# Mutating a nanobody against a tetratricopeptide repeat protein

The target was a tetratricopeptide repeat group 5 domain-containing protein, possibly represented here by a single domain. Its binding site combined a helix near the C-terminus with loops from the N-terminal region.

Target sequence: MQGDMTGTSDWPEAGFPGIRINPETLLPQIVNEDACREALAASTDPADHIFVLLVEGHAAEAAELLAEARFKDPESFRLRAFEAEVLRVSNRLDRAVELFRQLLHEVQGTPKEALALQFLGKTQYTAGQTSAAVESFSRALDLRVAQSADAALIYSSTVALQRARDVLDLAC

Starting nanobody sequence: EVQLVESGGGLVQAGESLRLSCAASGSISSFHFLGWYRQPPGKQREGVAAILNPNDIKYAESVKGRFAISKANAKNTVYLQMNSLRPEDTAVYYCKVRRGINGYWGQGTQVTVSS

Backbone model:
Amino acid sequence: MQGDMTGTSDWPEAGFPGIRINPETLLPQIVNEDACREALAASTDPADHIFVLLVEGHAAEAAELLAEARFKDPESFRLRAFEAEVLRVSNRLDRAVELFRQLLHEVQGTPKEALALQFLGKTQYTAGQTSAAVESFSRALDLRVAQSADAALIYSSTVALQRARDVLDLAC
Amino acid sequence: EVQLVESGGGLVQAGESLRLSCAASGSISSFHFLGWYRQPPGKQREGVAAILNPNDIKYAESVKGRFAISKANAKNTVYLQMNSLRPEDTAVYYCKVRRGINGYWGQGTQVTVSS
């Protein structure tokens, strides 16, 4: 616990208390269990509960909650992204990549394009599609800079891009 | 700011071994990437070996089976054991570490392998 807090202070934020992006995996990870638990207990948004379940690797439980949430809000981009995240967590990586490509196509030219590219890049990286991940993260970063996005979002895209490039340097 | 100093390079004959060391001025346990690169004469710098996470070590195909990357956290040092050296391994070798967006490079150590 001490080492995680000390060693994770410069990890990108994941947009929920107690969760940061692991720069090795580019995946969200609980780094402060108490903060995460307190924030989750105070949350009234079912998407937060689904997100934490996905971070914990509980894909089947997340899928159950997601079905209920999608019924009430079928057009939510966040919930559709979580549908693809269930696939990723379940190691259905090729299908997750295809679903994120579909989402990217649907939101191209909108404020959600950079977020869709970030999800796509993360999934491509997890799938070992490192060259494609570099392209997706580079596009996300370019959009976020051009749109003057929050510094935390720009930082997250920068970390992801640089990690994917480091890994690509070793590809044969 | 982290400083890296490579050592262990030199002139060797083909088939011999060298061990490169990269001493860091600070803790290496906080870095999520530890790697060795090389720049052959007249060529671009290329990746050689890296520790990508505790359970994932990668090698360039040209060195696989001959080179081994390792680290000693207590000594803040990254190593590259280079066996069965070939003239094609002649290059300046650099270590690189990364934490967050910050990548740090050493100044390099020359390895020359004569036939």

The structures were computed, and every outcome reflects a prediction about the interface rather than a measurement of affinity. Residues are numbered sequentially along each chain, not by an antibody scheme.

The 115-residue nanobody used all three complementarity-determining regions (CDRs). CDR1 and CDR2 met the target's loop residues Pro23 and Glu24 and its helix from Arg163 to Leu170. CDR3 followed that helix from Tyr155 to Asp166 and reached target Asp10. Each mutant was made from, and compared with, the best design so far, called the working design.

## G103E

The CDR3 mutation G103E gave a large predicted gain and was carried forward. Gly103 had made no consistent contact with the target. The glutamate lay near target Asp166, a pairing of like charges that would ordinarily be unfavorable, while binder Phe33 gained packing against target Leu170. Replacing a flexible glycine may have steadied the loop, but the contacts do not explain so large an effect.

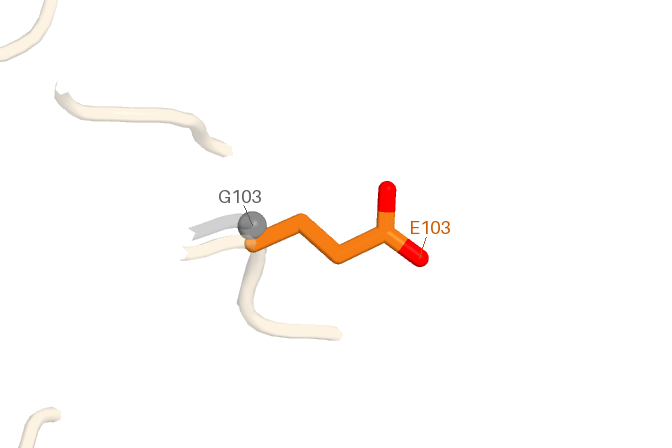
G103E, with the old residue gray and the new one orange; target residues, blue in other close-ups, are too distant to be drawn. Each close-up shows one of several predicted models, with close polar atoms joined by dashes; only those that persist from model to model count as bonds in the text.

## A50K/R98H

The A50K/R98H mutant scored far below the working design. Binder Ala50 had rested against target Leu170, while binder Arg98 had formed a hydrogen bond to target Gln162 and a salt bridge with Asp166. The mutant could not be placed reliably on the target. A long, charged lysine at a nonpolar contact could have been responsible, as could the loss of the arginine.

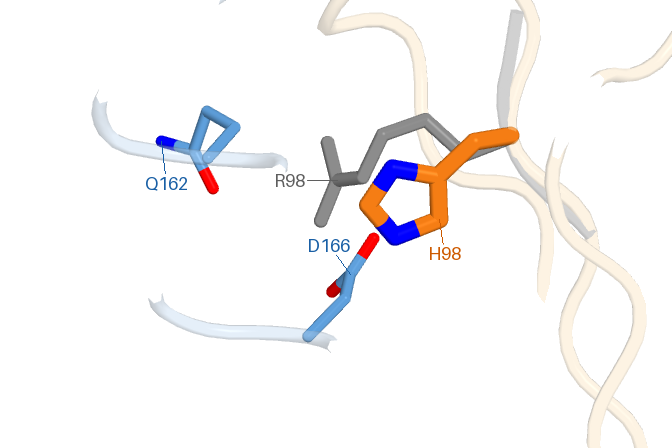
R98H beside target Gln162 and Asp166, with the mutant laid onto the earlier design's pose.

## H32E/L52Y

Together, H32E and L52Y were predicted to destabilize the complex severely. Binder His32 had packed against target Pro23 and Glu24, and binder Leu52 against Val167; both had hydrogen-bonded through their backbones to target Arg163. No dependable binding mode emerged for the mutant. The glutamate may have been repelled by Glu24, or the tyrosine may have been too large for the space beside the helix.

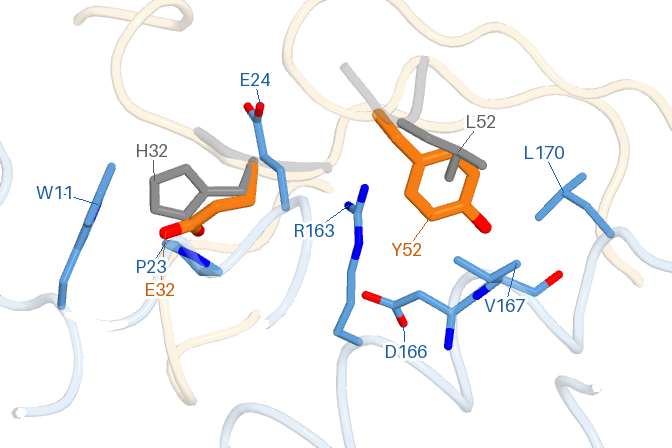
H32E/L52Y overlaid on the earlier pose, near target Pro23, Glu24, Arg163 and Val167.

## H32L

A large predicted loss followed from H32L. Leucine preserved the packing against target Pro23 and Glu24 and the backbone hydrogen bond to Arg163. Elsewhere, binder Asn53 lost its contact with Glu24, and binder Ile101 gained a backbone hydrogen bond to target Gln162. These small shifts hardly account for the result, although a polar imidazole plausibly suits an acidic neighbor better than a hydrocarbon does.

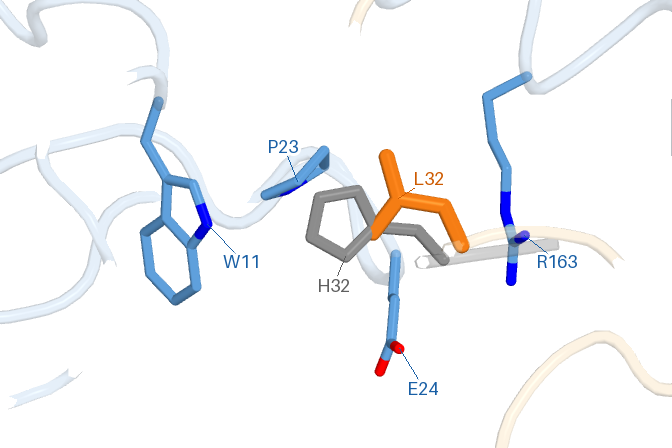
H32L among target Trp11, Pro23, Glu24 and Arg163.

## F31V

With F31V, the nanobody scored below the working design. Neither side chain engaged the target consistently, and the loss came despite new hydrogen bonds from binder His32 to target Glu24 and from the binder's Ile101 backbone to target Gln162. The interface therefore offered no clear explanation. The phenyl ring may instead have helped shape CDR1.

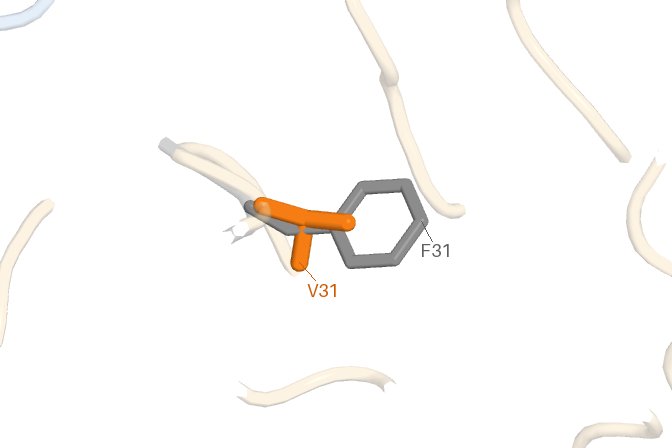
F31V, with no target residue near enough to be drawn.

## L52R/P54E

The CDR2 pair L52R/P54E brought a large predicted loss. Binder Leu52 had supplied a nonpolar partner for target Val167, whereas binder Pro54 had only grazed target Glu24. The mutant's orientation was too uncertain to assign contacts. Possible causes included placing a charge against valine, bringing an acid toward Glu24, and removing the backbone restraint of proline.

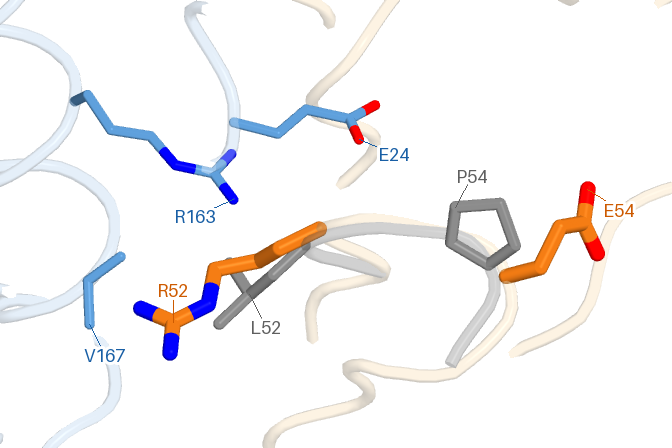
L52R/P54E superimposed on the earlier pose, with target Glu24, Arg163 and Val167.

## A50V/Y59F

Combining A50V with Y59F was predicted to destabilize the complex greatly. Both binder positions had bordered target Leu170, Ala50 closely and Tyr59 marginally, and the mutant had no convincing docked arrangement. The branched valine may have crowded the leucine, or the tyrosine hydroxyl may have had a structural role. This mutant could not distinguish the two.

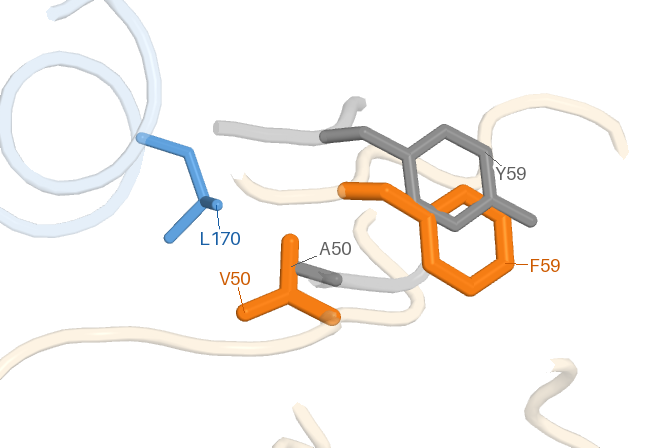
A50V/Y59F beside target Leu170.

## G100W

The G100W mutant scored below the working design. Binder Gly100 had only brushed target Tyr155 and Val159, whereas tryptophan lay against Asp10, Trp11, Pro12, Pro23 and Tyr155 of the target. A side chain here could evidently reach the N-terminal loops, but broader contact did not ensure a predicted gain. The large, rigid indole may have fitted the space poorly.

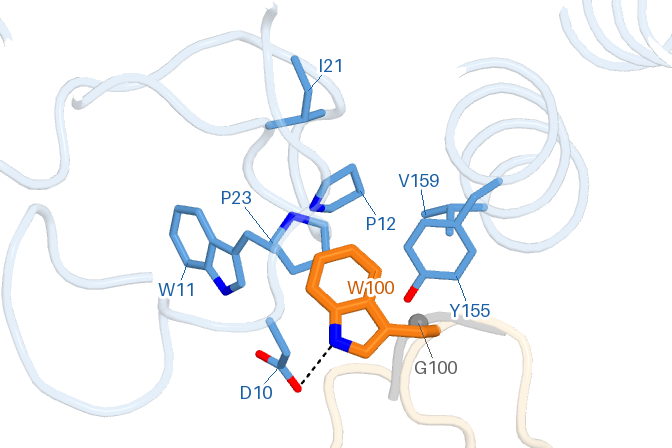
G100W with target residues including Asp10, Trp11, Pro12, Pro23 and Tyr155.

## R98H

On its own, R98H produced a large predicted loss. No reliable complex remained, so this mutation was sufficient to disrupt the model without A50K. Histidine is shorter than arginine and mostly uncharged at neutral pH. It probably could not reproduce the way binder Arg98 lay across target Gln162 and Asp166, hydrogen-bonding to one and pairing with the charge of the other.

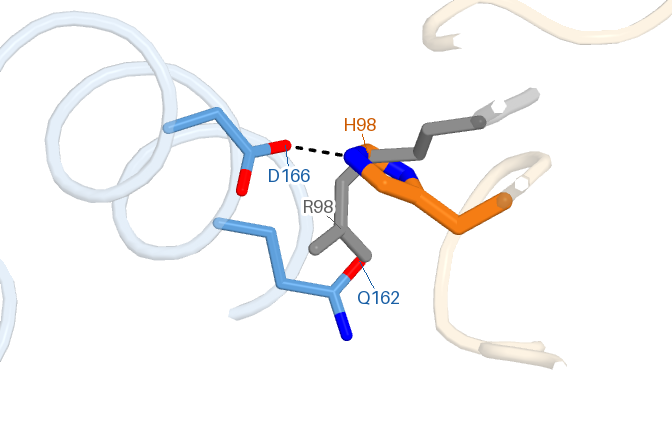
R98H next to target Gln162 and Asp166.

## R98H/R99Q

The double mutant R98H/R99Q fell far below the working design in the prediction, and its position on the target was unresolved. Besides losing the arginine that had engaged target Gln162 and Asp166, it lacked the charge of binder Arg99, which made only glancing contact with target Asp10 in the working design. Because R98H alone had been so disruptive, little could be learned about the glutamine.

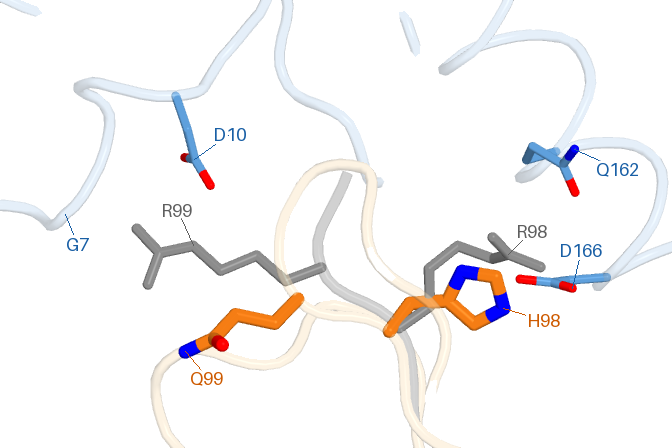
R98H/R99Q laid onto the earlier pose, with target Gly7, Asp10, Gln162 and Asp166.

## G100F/I101V

The G100F/I101V pair was predicted to stabilize the complex, and both mutations joined G103E in the working design. Where glycine had offered almost no contact, binder Phe100 packed against target Asp10, Trp11 and Pro23. Binder Val101 kept the isoleucine's contacts with target Tyr155, Thr158 and Val159. A ring smaller than tryptophan's may have filled the gap more comfortably, although the gain could not be assigned to either mutation alone.

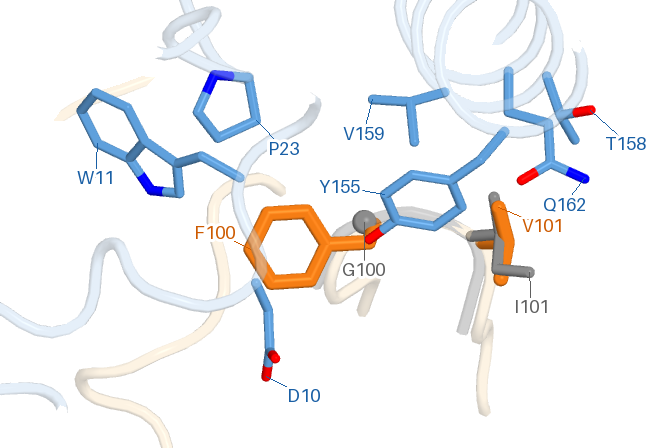
G100F/I101V with target Asp10, Trp11, Pro23, Tyr155, Thr158, Val159 and Gln162.

## R98N

For R98N, the predicted loss was large. As with histidine, the nanobody could no longer be positioned with confidence. Asparagine can form hydrogen bonds, but it is short and neutral. Polarity alone thus seemed insufficient at binder position 98, where spanning target Gln162 and Asp166 probably required arginine's reach and charge.

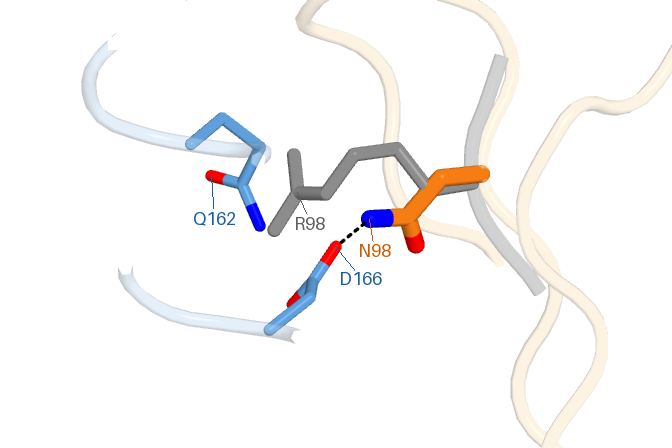
R98N alongside target Gln162 and Asp166.

## F33Y/Y59F

The F33Y/Y59F mutant scored below the working design. Binder Phe33 had contacted target Asp166 and Leu170, but tyrosine retained only Asp166. Binder residue 59 stayed at the fringe of Leu170 with or without its hydroxyl. The lost nonpolar contact was a plausible cause, though the pair did not isolate it.

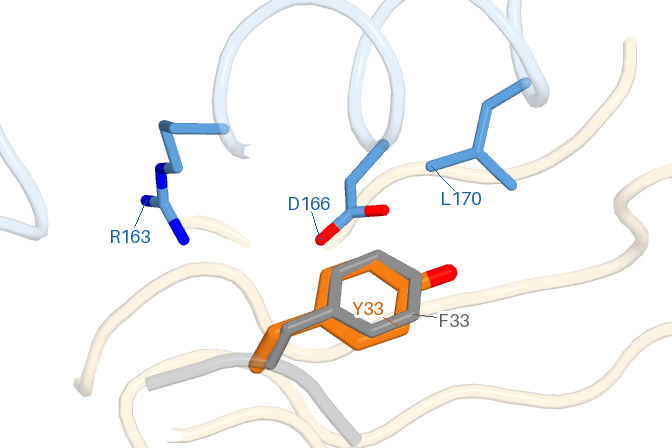
The F33Y mutation of this pair, with target Arg163, Asp166 and Leu170.

## N53K

N53K was predicted to destabilize the complex. Like asparagine, the lysine lay against target Glu24, but it formed no salt bridge. The backbone hydrogen bond to target Arg163 moved from binder residue 52 to 53, and Leu52 exchanged its packing on target Val167 for Arg163. Binder His32 lost contact with Glu24, and binder Arg98 came near the like charge of Arg163. These rearrangements apparently outweighed a new contact between binder Phe100 and target Tyr155.

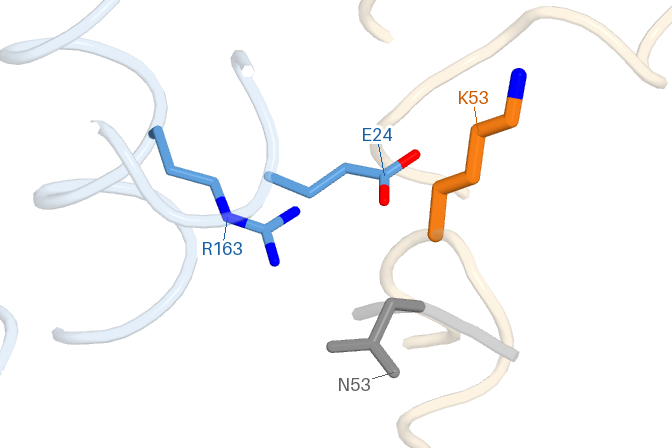
N53K with target Glu24 and Arg163.

## N53H/P54F

Introducing N53H/P54F led to a predicted loss. Binder His53 met target Glu24 much as asparagine had, and binder Phe54, like the proline, only skimmed it. The similar contacts left the result unexplained. One possibility is that the larger side chains disturbed the CDR2 turn without adding useful packing.

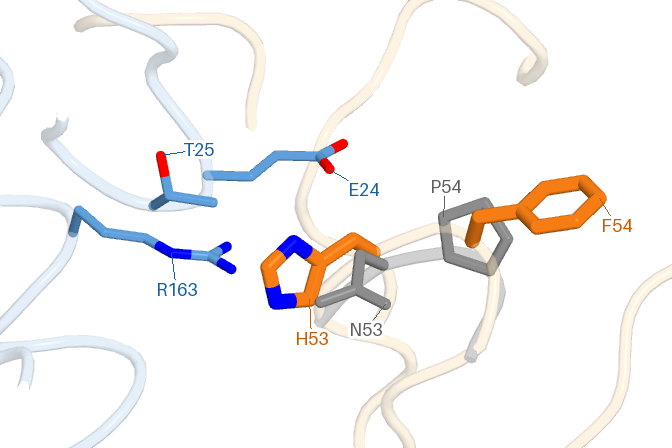
N53H/P54F near target Glu24, Thr25 and Arg163.

## F33Y

Made alone, F33Y scored below the working design. The binder's ring again kept its contact with target Asp166 and lost that with Leu170, showing that this change did not require Y59F. Tyrosine differs from phenylalanine only by a hydroxyl, which may have shifted the ring away from the nonpolar leucine.

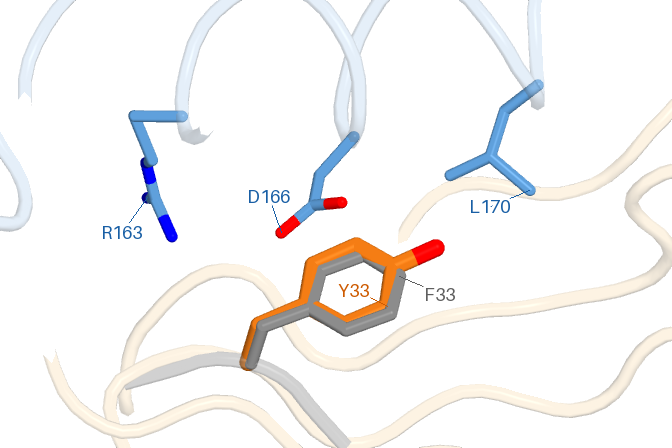
F33Y beside target Arg163, Asp166 and Leu170.

## F100L

F100L yielded a predicted gain and entered the working design. Leucine retained the phenylalanine's packing against target Asp10, Trp11 and Pro23 and added Val159 on the helix. Binder Arg99 also gained a hydrogen bond to the backbone of target Gly7. An aromatic ring was evidently unnecessary. Taken with the tryptophan result, this suggested that a medium-sized nonpolar side chain fitted best between the target's loops and helix.

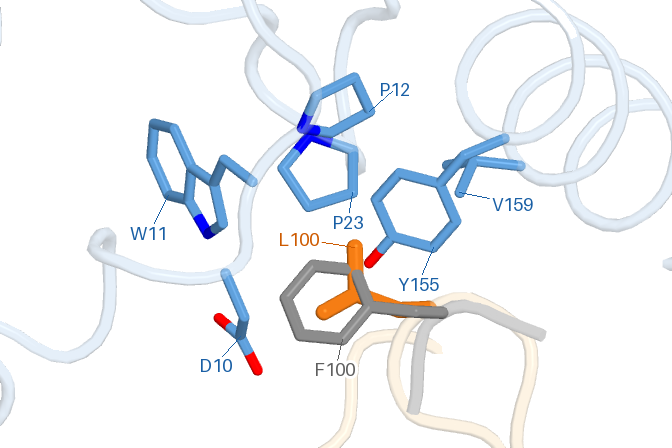
F100L among target Asp10, Trp11, Pro12, Pro23, Tyr155 and Val159.

## G100L/I101V/G103E

The best design carried G100L/I101V/G103E. It scored far above the starting nanobody, and its interface was predicted with confidence.

Final sequence: EVQLVESGGGLVQAGESLRLSCAASGSISSFHFLGWYRQPPGKQREGVAAILNPNDIKYAESVKGRFAISKANAKNTVYLQMNSLRPEDTAVYYCKVRRLVNEYWGQGTQVTVSS

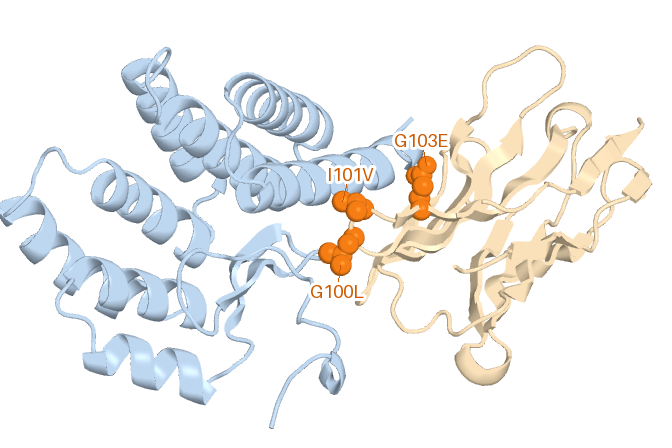
The whole final complex, with the target pale blue, the binder pale orange and side chains that differ from the start shown as orange spheres.

The predictions favored a binder that met the acidic part of the target helix with positive and polar groups. Binder Lys96 and Arg98 formed salt bridges with target Asp166, and framework Tyr37 hydrogen-bonded to target Asp169. Of these, only Arg98 was varied, and neither shorter replacement was tolerated. Glutamate was nevertheless strongly preferred to glycine at binder position 103, for reasons the contacts left unclear.

On either side of this charged center, the models favored nonpolar groups of suitable size. Binder Leu100 bridged the target's loops and Val159, with Val101 beside it on the helix. Binder Phe33, Ala50 and Leu52 covered the surface around target Val167 and Leu170, although positions 50 and 52 were changed only in double mutants. Near the acidic loop residues, the best design retained polar partners: binder His32 and Asn53 by target Glu24, and binder Arg99 paired with target Asp10.

The predictions argued against tryptophan at binder position 100, a hydroxyl on Phe33, leucine at 32, lysine at 53 and valine at 31, even though that last position made no steady contact. Overall, they favored preserving CDR1, CDR2 and Arg98 while filling the space at position 100 with a moderately sized hydrophobic side chain.